The target is a predicted kinase from Acetobacteraceae.

Target sequence: MSSLFSSNPKSLRIIGDVHGDWHAFKHAVHTNHFIIQLGDLVDYGAESGKVMALMLKVIEEKRGLFLIGNHDRKLGLVLKGHKPRIDNALNETIEQINSHHDKELPEKIIHALEQAPAWIVLKKLIFVHAGFHTRMLTEQPPLNPLAQINPLLSRALYGETSNKLYKSGYPVRKLKWVNHIPEGYTLYCGHDCRSTDGRPWVRKGYAGGTAIFMDTGASKGGHLSWVDITL

Starting nanobody, numbered sequentially along the chain: DVQLVESGGGLVQPGGSLRLSCAASGFFSLILEMGWFRQAPGKEREFIGSIWLPGGQEFYAVSEKGRFTISRDNSKNTLYLQMNSLRPEDTAVYYCAARVLVFNLWTGYWGQGTLVTVSS

The predicted pose of the binder on its target:
């Protein structure tokens, strides 16, 4: 019997940013729940190659999928031969991937990134890496998220930013998009690290919806987080 | 909603080749898997092969390995079935199927089928 008509998963494990934290990610994927990883698998941590290889194995076993994060997309562009700005974190990630024992790993990563959705809507659950726009409820995500960026894809990858900068030089992030999540909907995202104690940060918006921020600082002084839900 | 439309069927002589196409259209968040089935007269529908799209992994029925190749054009959501060394027993209606994440459900869809006849 083909898996094409298998029943839907009964439960999900939703995993936030990983950033090369191999040991934490190995524990997180040891589950019977169907895995939805929220993007940013790579950069900063020492083992981004192993993290990507493990995510690809989860996908091959039909146990999960991931949403594309901004760090993942930038990696994909570089692996395909594009020339975005490359920082130290991305250089280290490329070195980790090139030193991995599977010499086909770069091509496998490109393929998986070209298939990764920028957002998913499932019942009243929304999965996205960084930020929400109401058009995500009515528009398909791009077929290939490595293609030319547009405002809706940019919202999914980067959220909302302002003209102000943090001391680090990064744009100050805005969370006004939370206020547009409709009542009854729960959104899971990463990107915006709002907690480091391993507990996701929860925010309700004016329209009655809820956002759950799953980036708890993996490889950046915090923890990798996940939440299990029943469908 | 999602529609799958097969094309490329027809009459072909034994030993010949044929390429079937399946175009997916409509509204969906993600196609998870696409595959090919066939049903010969008086027989049950049988699996030929599929692609798990997130990883690109291909699965084939043991009996069809080597003669049939599945491929896709992701830019058009099109699945192909290349059939070589065709035999009269390959005569069947060939169906495309997909498992799709539509906003509320992971749902299976069937195409309407395309007839392949292998005969002198």
């Amino acid at each position: 019997m083909s898996s094409l008509f298998s029943s839907n998963p009964k439960s999900l494990r939703i995993i936030g940013d990983v950033h090369g934290d191999w040991h934490a990610f190995k524990h997180a994927v040891h589950t019977n729940h169907f895995i939805i990883q929220l993007g940013d698998l790579v950069d900063y941590g020492a083992e981004s190659g192993k993290v990507m290889a493990l995510m690809l194995k989860v996908i091959e076993e039909k146990r999960g999928l991931f949403l594309i994060g901004n760090h993942d997309r930038k990696l994909g562009l570089v692996l395909k031969g594009h020339k975005p700005r490359i920082d130290n974190a991305l250089n280290e990630t490329i070195e980790q991937i090139n030193s991995h024992h599977d010499k086909e790993l770069p091509e496998k990563i490109i393929h998986a990134l070209e298939q990764a959705p920028a957002w998913i809507v499932l019942k009243k659950l929304i999965f996205v890496h960084a930020g929400f726009h109401t058009r995500m409820l009515t528009e398909q995500p791009p077929l290939n998220p490595l293609a030319q960026i547009n405002p809706l894809l940019s919202r999914a990858l980067y959220g909302e930013t302002s003209n102000k900068l943090y001391k680090s030089g990064y744009p100050v992030r805005k969370l006004k998009w939370v206020n547009h999540i409709p009542e009854g909907y729960t959104l899971y995202c990463g990107h915006d690290c709002r907690s480091t104690d391993g507990r996701p940060w929860v925010r309700k918006g004016y329209a009655g919806g809820t956002a759950i921020f799953m980036d708890t600082g993996a490889s950046k002084g915090g923890h990798l987080s996940w939440v299990d839900i029943t469908l | 909603d999602v529609q799958l439309v097969e094309s490329g069927g027809g009459l072909v002589q034994p030993g010949g080749s044929l390429r079937l196409s399946c175009a997916a259209s409509g509204f969906f968040s993600l196609i998870l898997e696409m595959g090919w089935f066939r049903q010969a007269p008086g027989k049950e529908r049988e699996f030929i092969g599929s692609i798990w799209l997130p990883g690109g992994q291909e699965f084939y029925a043991v009996s069809e390995k080597g003669r049939f190749t599945i491929s896709r054009d992701n830019s058009k959501n099109t699945l192909y079935l290349q059939m070589n060394s065709l035999r009269p027993e390959d005569t069947a209606v060939y169906y495309c199927a997909a498992r799709v994440l539509v906003f509320n459900l992971w749902t299976g869809y069937w195409g309407q089928g395309t007839l392949v006849t292998v005969s002198s």

Every structure here is a prediction, and every effect on binding is calculated from the modelled interface rather than measured.

## Variant 1: G35Q

We begin with G35Q, which is disfavored by the calculation against the starting design, our reference. Gly35, in the binder's CDR1, has no stable contact with the target, yet with glutamine there the nanobody cannot be placed reliably. Lost contacts don't explain this; perhaps a long polar side chain has too little room.

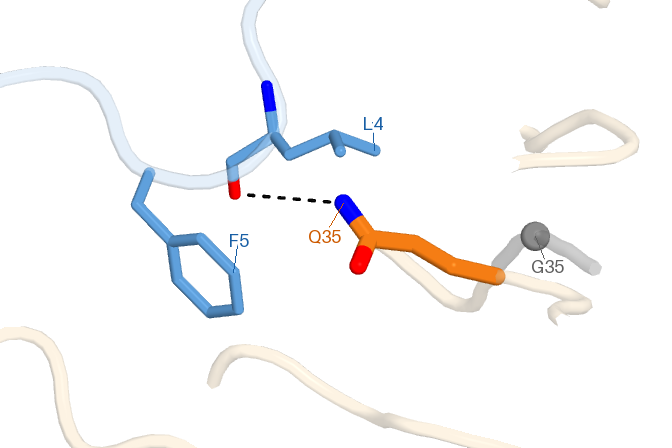
G35Q, with the old residue in gray, the new one in orange, and target Leu4 and Phe5 in blue. Each close-up shows one of several predicted models, with close polar atoms joined by dashes; only those that persist from model to model count as bonds in the text.

## Variant 2: W52R and F103G

Together, W52R and F103G come out far behind in the prediction. In CDR2, Trp52 rests against target Ile59 and Lys62 and hydrogen-bonds to the Ile59 backbone. In CDR3, Phe103 lies against target Val121, Leu137 and Thr138, while its backbone pairs with those of Leu122 and Lys123. Without these aromatic side chains no convincing complex forms, though this pair alone cannot tell us which matters more.

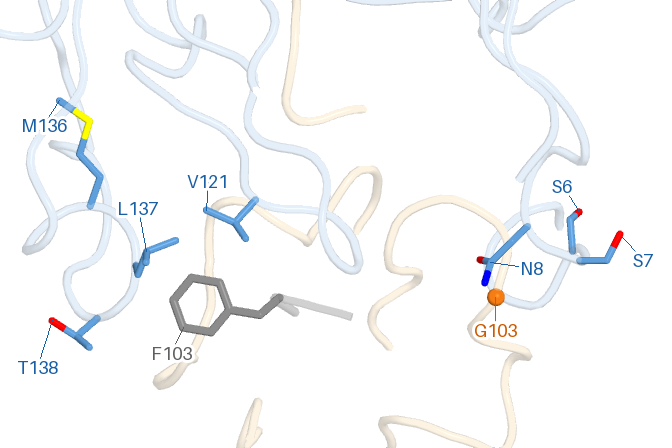
F103G laid onto the reference pose, near target Val121, Leu137 and Thr138.

## Variant 3: S29G

With S29G, the prediction is essentially unchanged. Ser29 in CDR1 only grazes target Val121 and Pro141. Glycine gives that up, while the binder's neighboring Leu30 gains packing against target Ile120. These small changes may offset each other, and we keep serine.

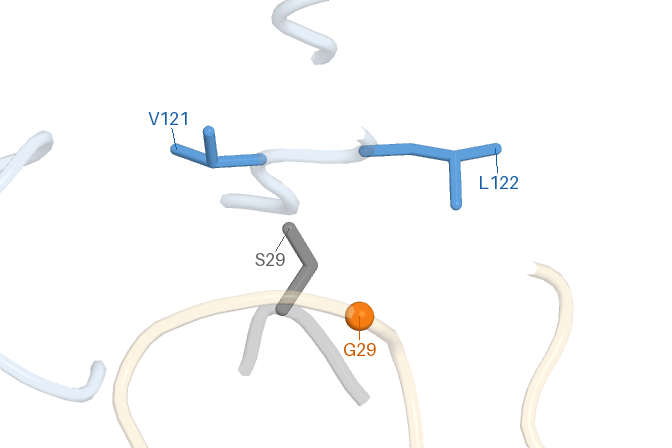
S29G beside target Val121 and Leu122, with the old binder laid onto the new pose.

## Variant 4: P54H and W106M

Pairing P54H with W106M is disfavored by the calculation. Pro54 in CDR2 lightly touches target Ile59, His111, Ala112 and Gln115. Trp106 in CDR3 covers target Asn8, Pro9 and Phe34, and its backbone hydrogen-bonds to Asn8. The variant's placement is uncertain, which could reflect the loss of proline's rigidity, tryptophan's broad face, or both.

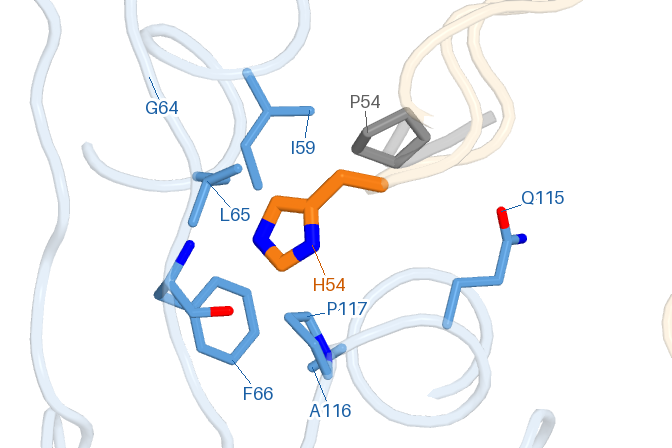
P54H among target residues including Ile59, Leu65, Phe66 and Gln115.

## Variant 5: W52R

Now take W52R alone: it falls far behind in the prediction, with no dependable binding arrangement. So this substitution is enough for a large loss. Arginine probably cannot reproduce the ring's fit against target Ile59 and Lys62, and it would bring a positive charge close to that lysine.

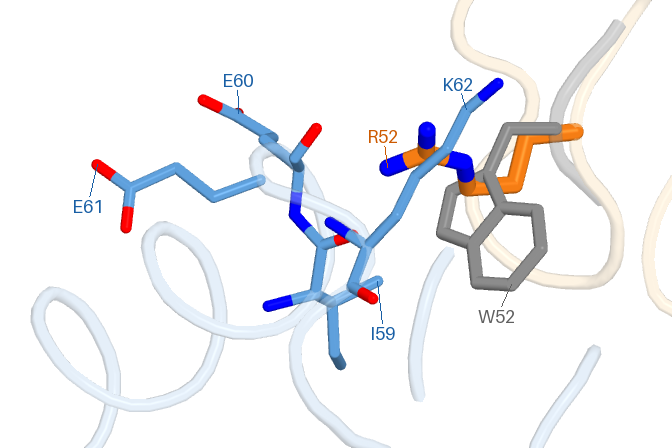
W52R laid onto the reference pose, beside target Ile59, Glu60, Glu61 and Lys62.

## Variant 6: F28T

F28T, in CDR1, is disfavored by the calculation. The binder's Phe28 merely brushes Gln140 and Pro141 in a target loop, but threonine leaves the complex poorly defined. Such light contact hardly accounts for the result; the ring may also help shape CDR1.

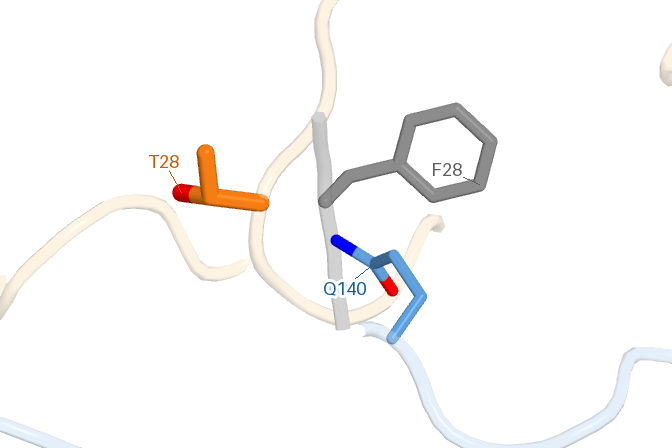
F28T next to target Gln140.

## Variant 7: W52R and W106K

Combining W52R with W106K puts the design far behind in the prediction, without a reliable docking position. Lysine would put a flexible, charged chain where the binder's Trp106 meets target Pro9 and Phe34, which seems a poor match. But W52R already does large damage alone, so we cannot assign lysine a cost.

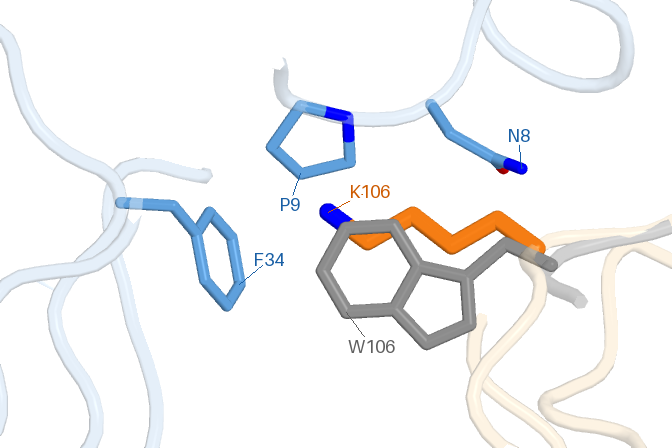
W106K laid onto the reference pose, by target Asn8, Pro9 and Phe34.

## Variant 8: W52Q and W106Y

W52Q with W106Y is strongly disfavored by the calculation, and again the nanobody has no settled position. Tyrosine still offers a ring to target Pro9 and Phe34, and glutamine brings no charge toward target Lys62. That suggests losing the binder's Trp52 ring matters beyond any charge repulsion, although tyrosine may share the blame.

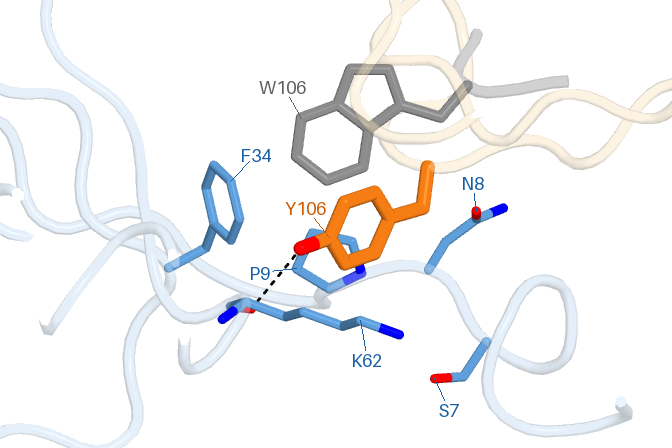
W106Y with target Ser7, Asn8, Pro9, Phe34 and Lys62.

## Variant 9: A97V and F103W

Two CDR3 substitutions, A97V and F103W, come out about level with the reference. Ala97 sits against target Phe5, whereas valine just reaches target Leu4. Tryptophan at binder position 103 gives up phenylalanine's packing and backbone pairing, and only skims target Lys123. The contacts don't explain why this costs so little. Neither substitution is kept.

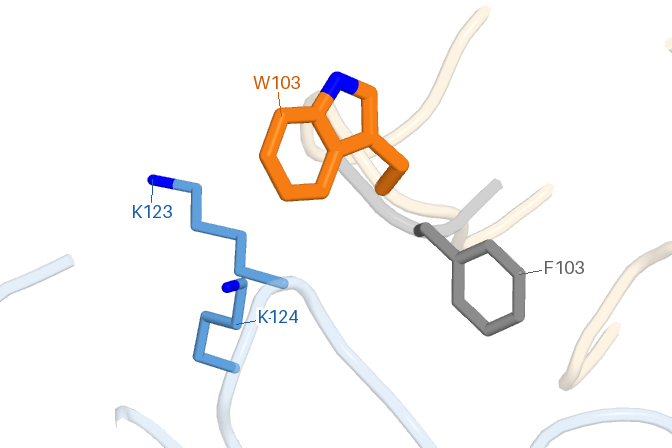
F103W near target Lys123 and Lys124, with the old binder laid onto the new pose.

## Variant 10: F28T and P54S

When F28T is joined by P54S, the design comes out far behind in the prediction and cannot be docked with confidence. Both original binder residues touch the target only lightly. Since F28T alone costs less, serine appears to add to the damage, possibly by loosening a CDR2 turn that proline holds near target Ile59 and Gln115.

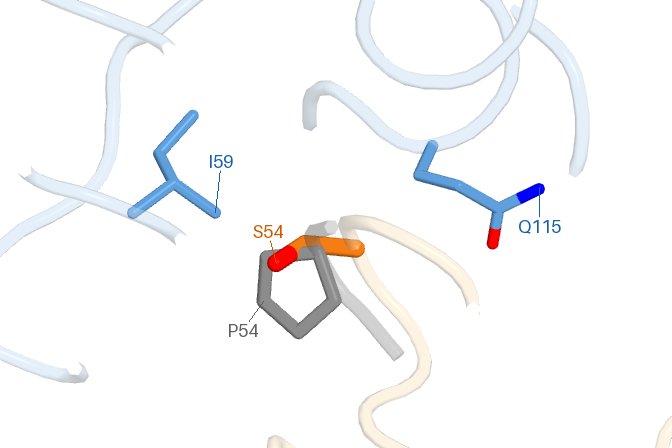
P54S laid onto the reference pose, near target Ile59 and Gln115.

## Variant 11: N104S

N104S makes little difference to the calculation. Asn104 in CDR3 has glancing contact with target Leu122 and Lys123, and serine has none that persists. The binder also loses Arg99's hydrogen bond to the target Ser6 backbone and Trp106's packing against target Pro9, apparently at little cost. Our reference is still the starting design.

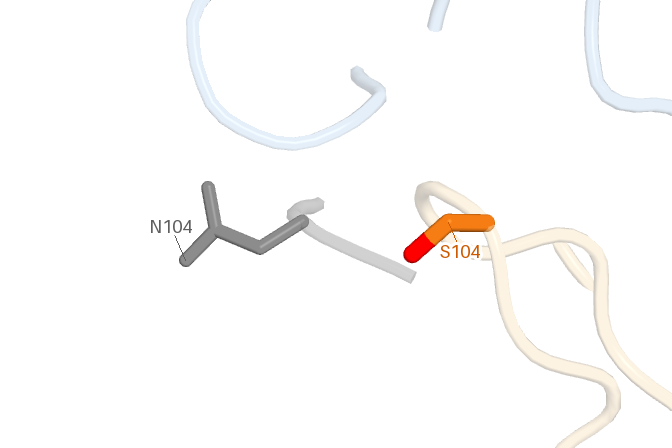
N104S, with the old binder laid onto the new pose and no target residue close enough to draw.

## Variant 12: L53I and L105Y

L53I and L105Y together come out ahead in the prediction, and both enter the reference. In CDR2, Ile53 grazes target His111 and Gln115 just as leucine does. In CDR3, Leu105 lightly touches target Asn8 and Leu122, while tyrosine brushes Leu122 and Lys123. These contacts offer no clear explanation. Isoleucine's branching might steady its loop, or tyrosine might suit a partly exposed edge, but neither is tested alone.

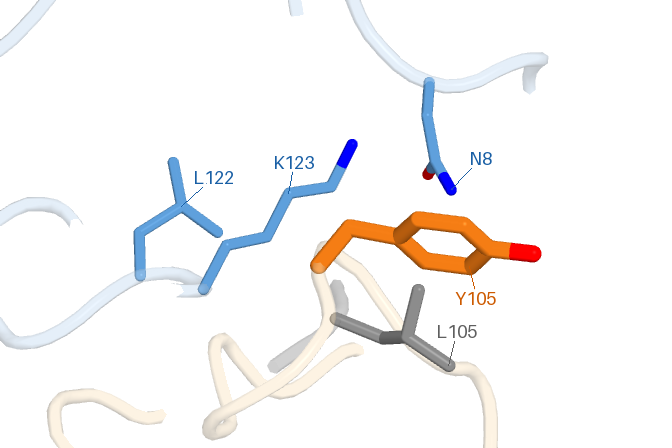
L105Y beside target Asn8, Leu122 and Lys123.

## Variant 13: R99L and V102T

Next, R99L with V102T is favored by the calculation, and we carry both forward. In the reference, the binder's Arg99 lies against target Leu4 and hydrogen-bonds to Asn8 and the backbones of Ser3, Ser6 and Ser7. Leucine trades all this for packing against target Phe5. Farther along CDR3, Val102 skims target Val121 and Leu122, and threonine only Val121.

The backbones of binder Gly26 and Gly56 also lose their hydrogen bonds to target Gln140 and His111, respectively. Notice that a design can shed hydrogen bonds and still advance. Nonpolar packing may serve better than a charge that is costly to bury, though threonine could also contribute.

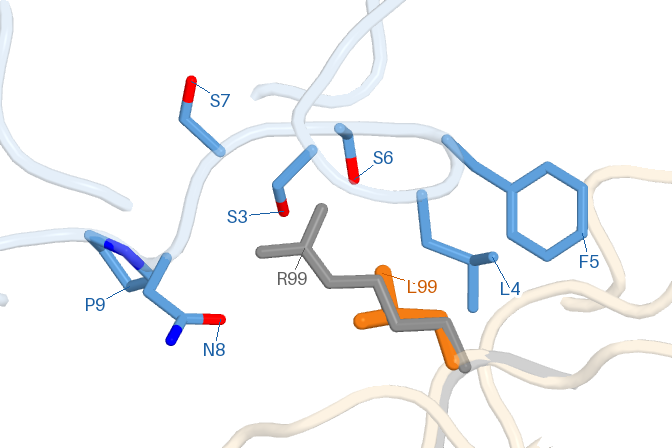
R99L along the target stretch from Ser3 to Pro9, including Phe5.

## Variant 14: F28S and A97F

F28S plus A97F lands far behind in the prediction, with no trustworthy placement. In the current reference, binder Phe28 packs against target Gln140, and binder Ala97 against target Phe5. Serine removes a ring at the first site, while phenylalanine may overcrowd the second. Either could be responsible.

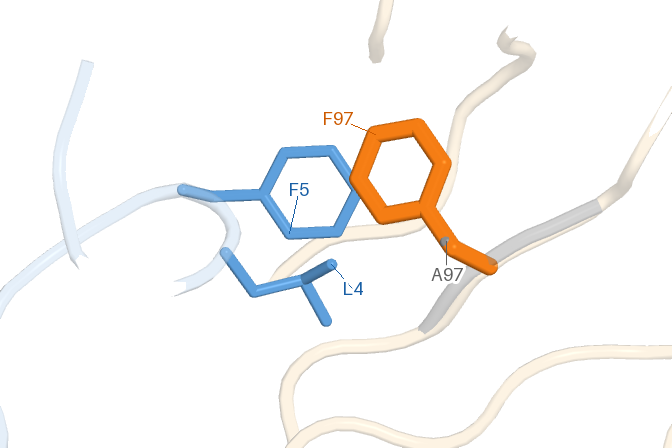
A97F laid onto the reference pose, beside target Leu4 and Phe5.

## Variant 15: G26D and Y105I

The combination of G26D and Y105I is heavily disfavored by the calculation. Binder Gly26 and Tyr105 make only faint contact, with target Gln140 and Leu122 respectively, so contacts say little about why the complex becomes uncertain. Aspartate might restrict CDR1 or repel target Glu139, and isoleucine might alter the shape of CDR3.

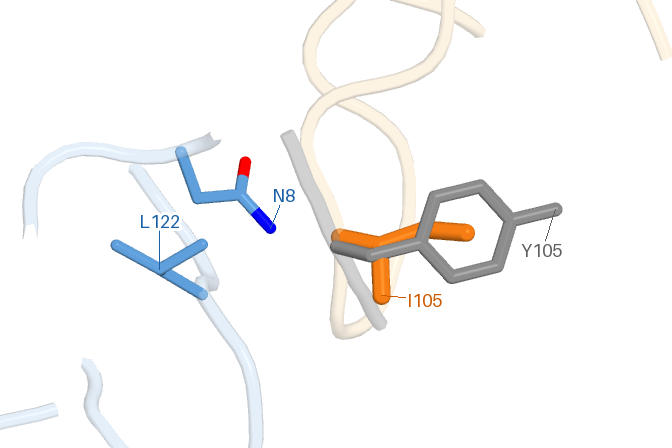
Y105I near target Asn8 and Leu122.

## Variant 16: P54N

P54N comes out behind in the prediction, so proline stays. Where proline sits lightly, asparagine presses against target Ile59, Leu65 and Phe66 and hydrogen-bonds to the Phe66 backbone. Binder Ile53 also gains packing against target Pro117. However, binder Trp52 loses its hydrogen bond to the target Ile59 backbone. One reading, consistent with the histidine and serine variants, is that proline holds CDR2 in a shape worth more than the added contacts.

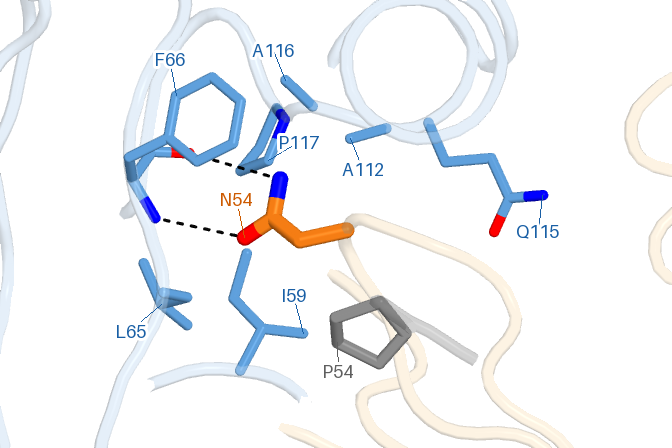
P54N among target residues including Ile59, Leu65, Phe66 and Pro117.

## Variant 17: F59L

F59L is favored by the calculation and joins the reference. The binder's Phe59, in CDR2, leans on target Lys62, whereas leucine only brushes target Ser2. The gains appear over in CDR1: Phe27 picks up packing against target Glu139 and Gln140, and the Phe28 backbone hydrogen-bonds to Gln140. Meanwhile, binder Trp106 loses its backbone hydrogen bond to target Asn8. The smaller side chain may let the whole nanobody settle a little differently.

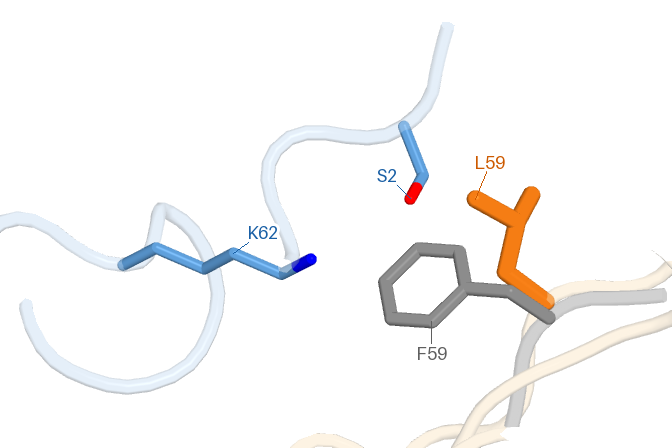
F59L with target Ser2 and Lys62.

## The resulting design

The best design carries L53I, F59L, R99L, V102T and L105Y. It comes out far ahead of the start in the prediction, with a confidently modelled interface.

Its sequence: DVQLVESGGGLVQPGGSLRLSCAASGFFSLILEMGWFRQAPGKEREFIGSIWIPGGQELYAVSEKGRFTISRDNSKNTLYLQMNSLRPEDTAVYYCAALVLTFNYWTGYWGQGTLVTVSS

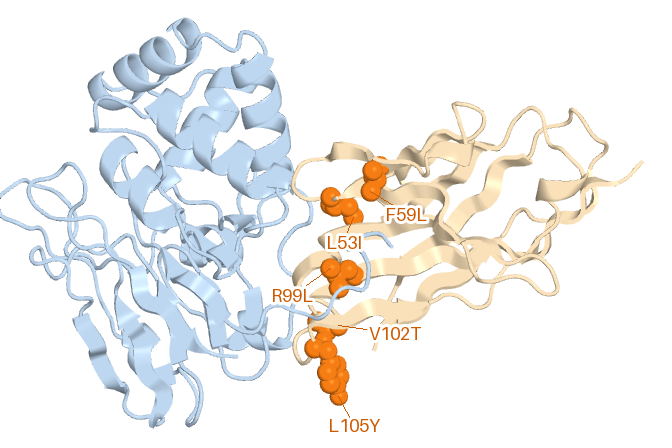
The final complex, with the target in pale blue, the binder in pale orange, and side chains that differ from the start as orange spheres.

## What this target wants

The predictions favor a nonpolar surface around target Leu4 and Phe5, supplied by binder Phe37, Trp110 and a small Ala97. Leucine is preferred to arginine at binder position 99, at least alongside Thr102. Near target Ile59 and Lys62, they favor the binder's Trp52 ring with Pro54 close by, while binder Glu33 forms a salt bridge to Lys62.

Along the target stretch from Ile120 to Lys123, binder Leu101 and Phe103 provide hydrophobic packing, and Ser29 and Phe103 hydrogen-bond to the target backbone. Binder aromatics cover other patches: Trp106 at target Pro9 and Phe34, and Phe27 and Phe28 around target Gln140. Among the binder's light contacts, the calculation prefers Leu59 and the pair Ile53 and Tyr105, and tolerates smaller residues at 29 and 104.

The predictions argue against replacing the binder's Trp52 or Pro54, putting a small polar residue at 28, or putting glutamine at 35. Replacing Trp106 or placing a ring at 97 also looks risky, though that evidence comes only from paired substitutions. Overall, they appear to favor well-fitted nonpolar side chains and preserved loop shape over extra hydrogen bonds.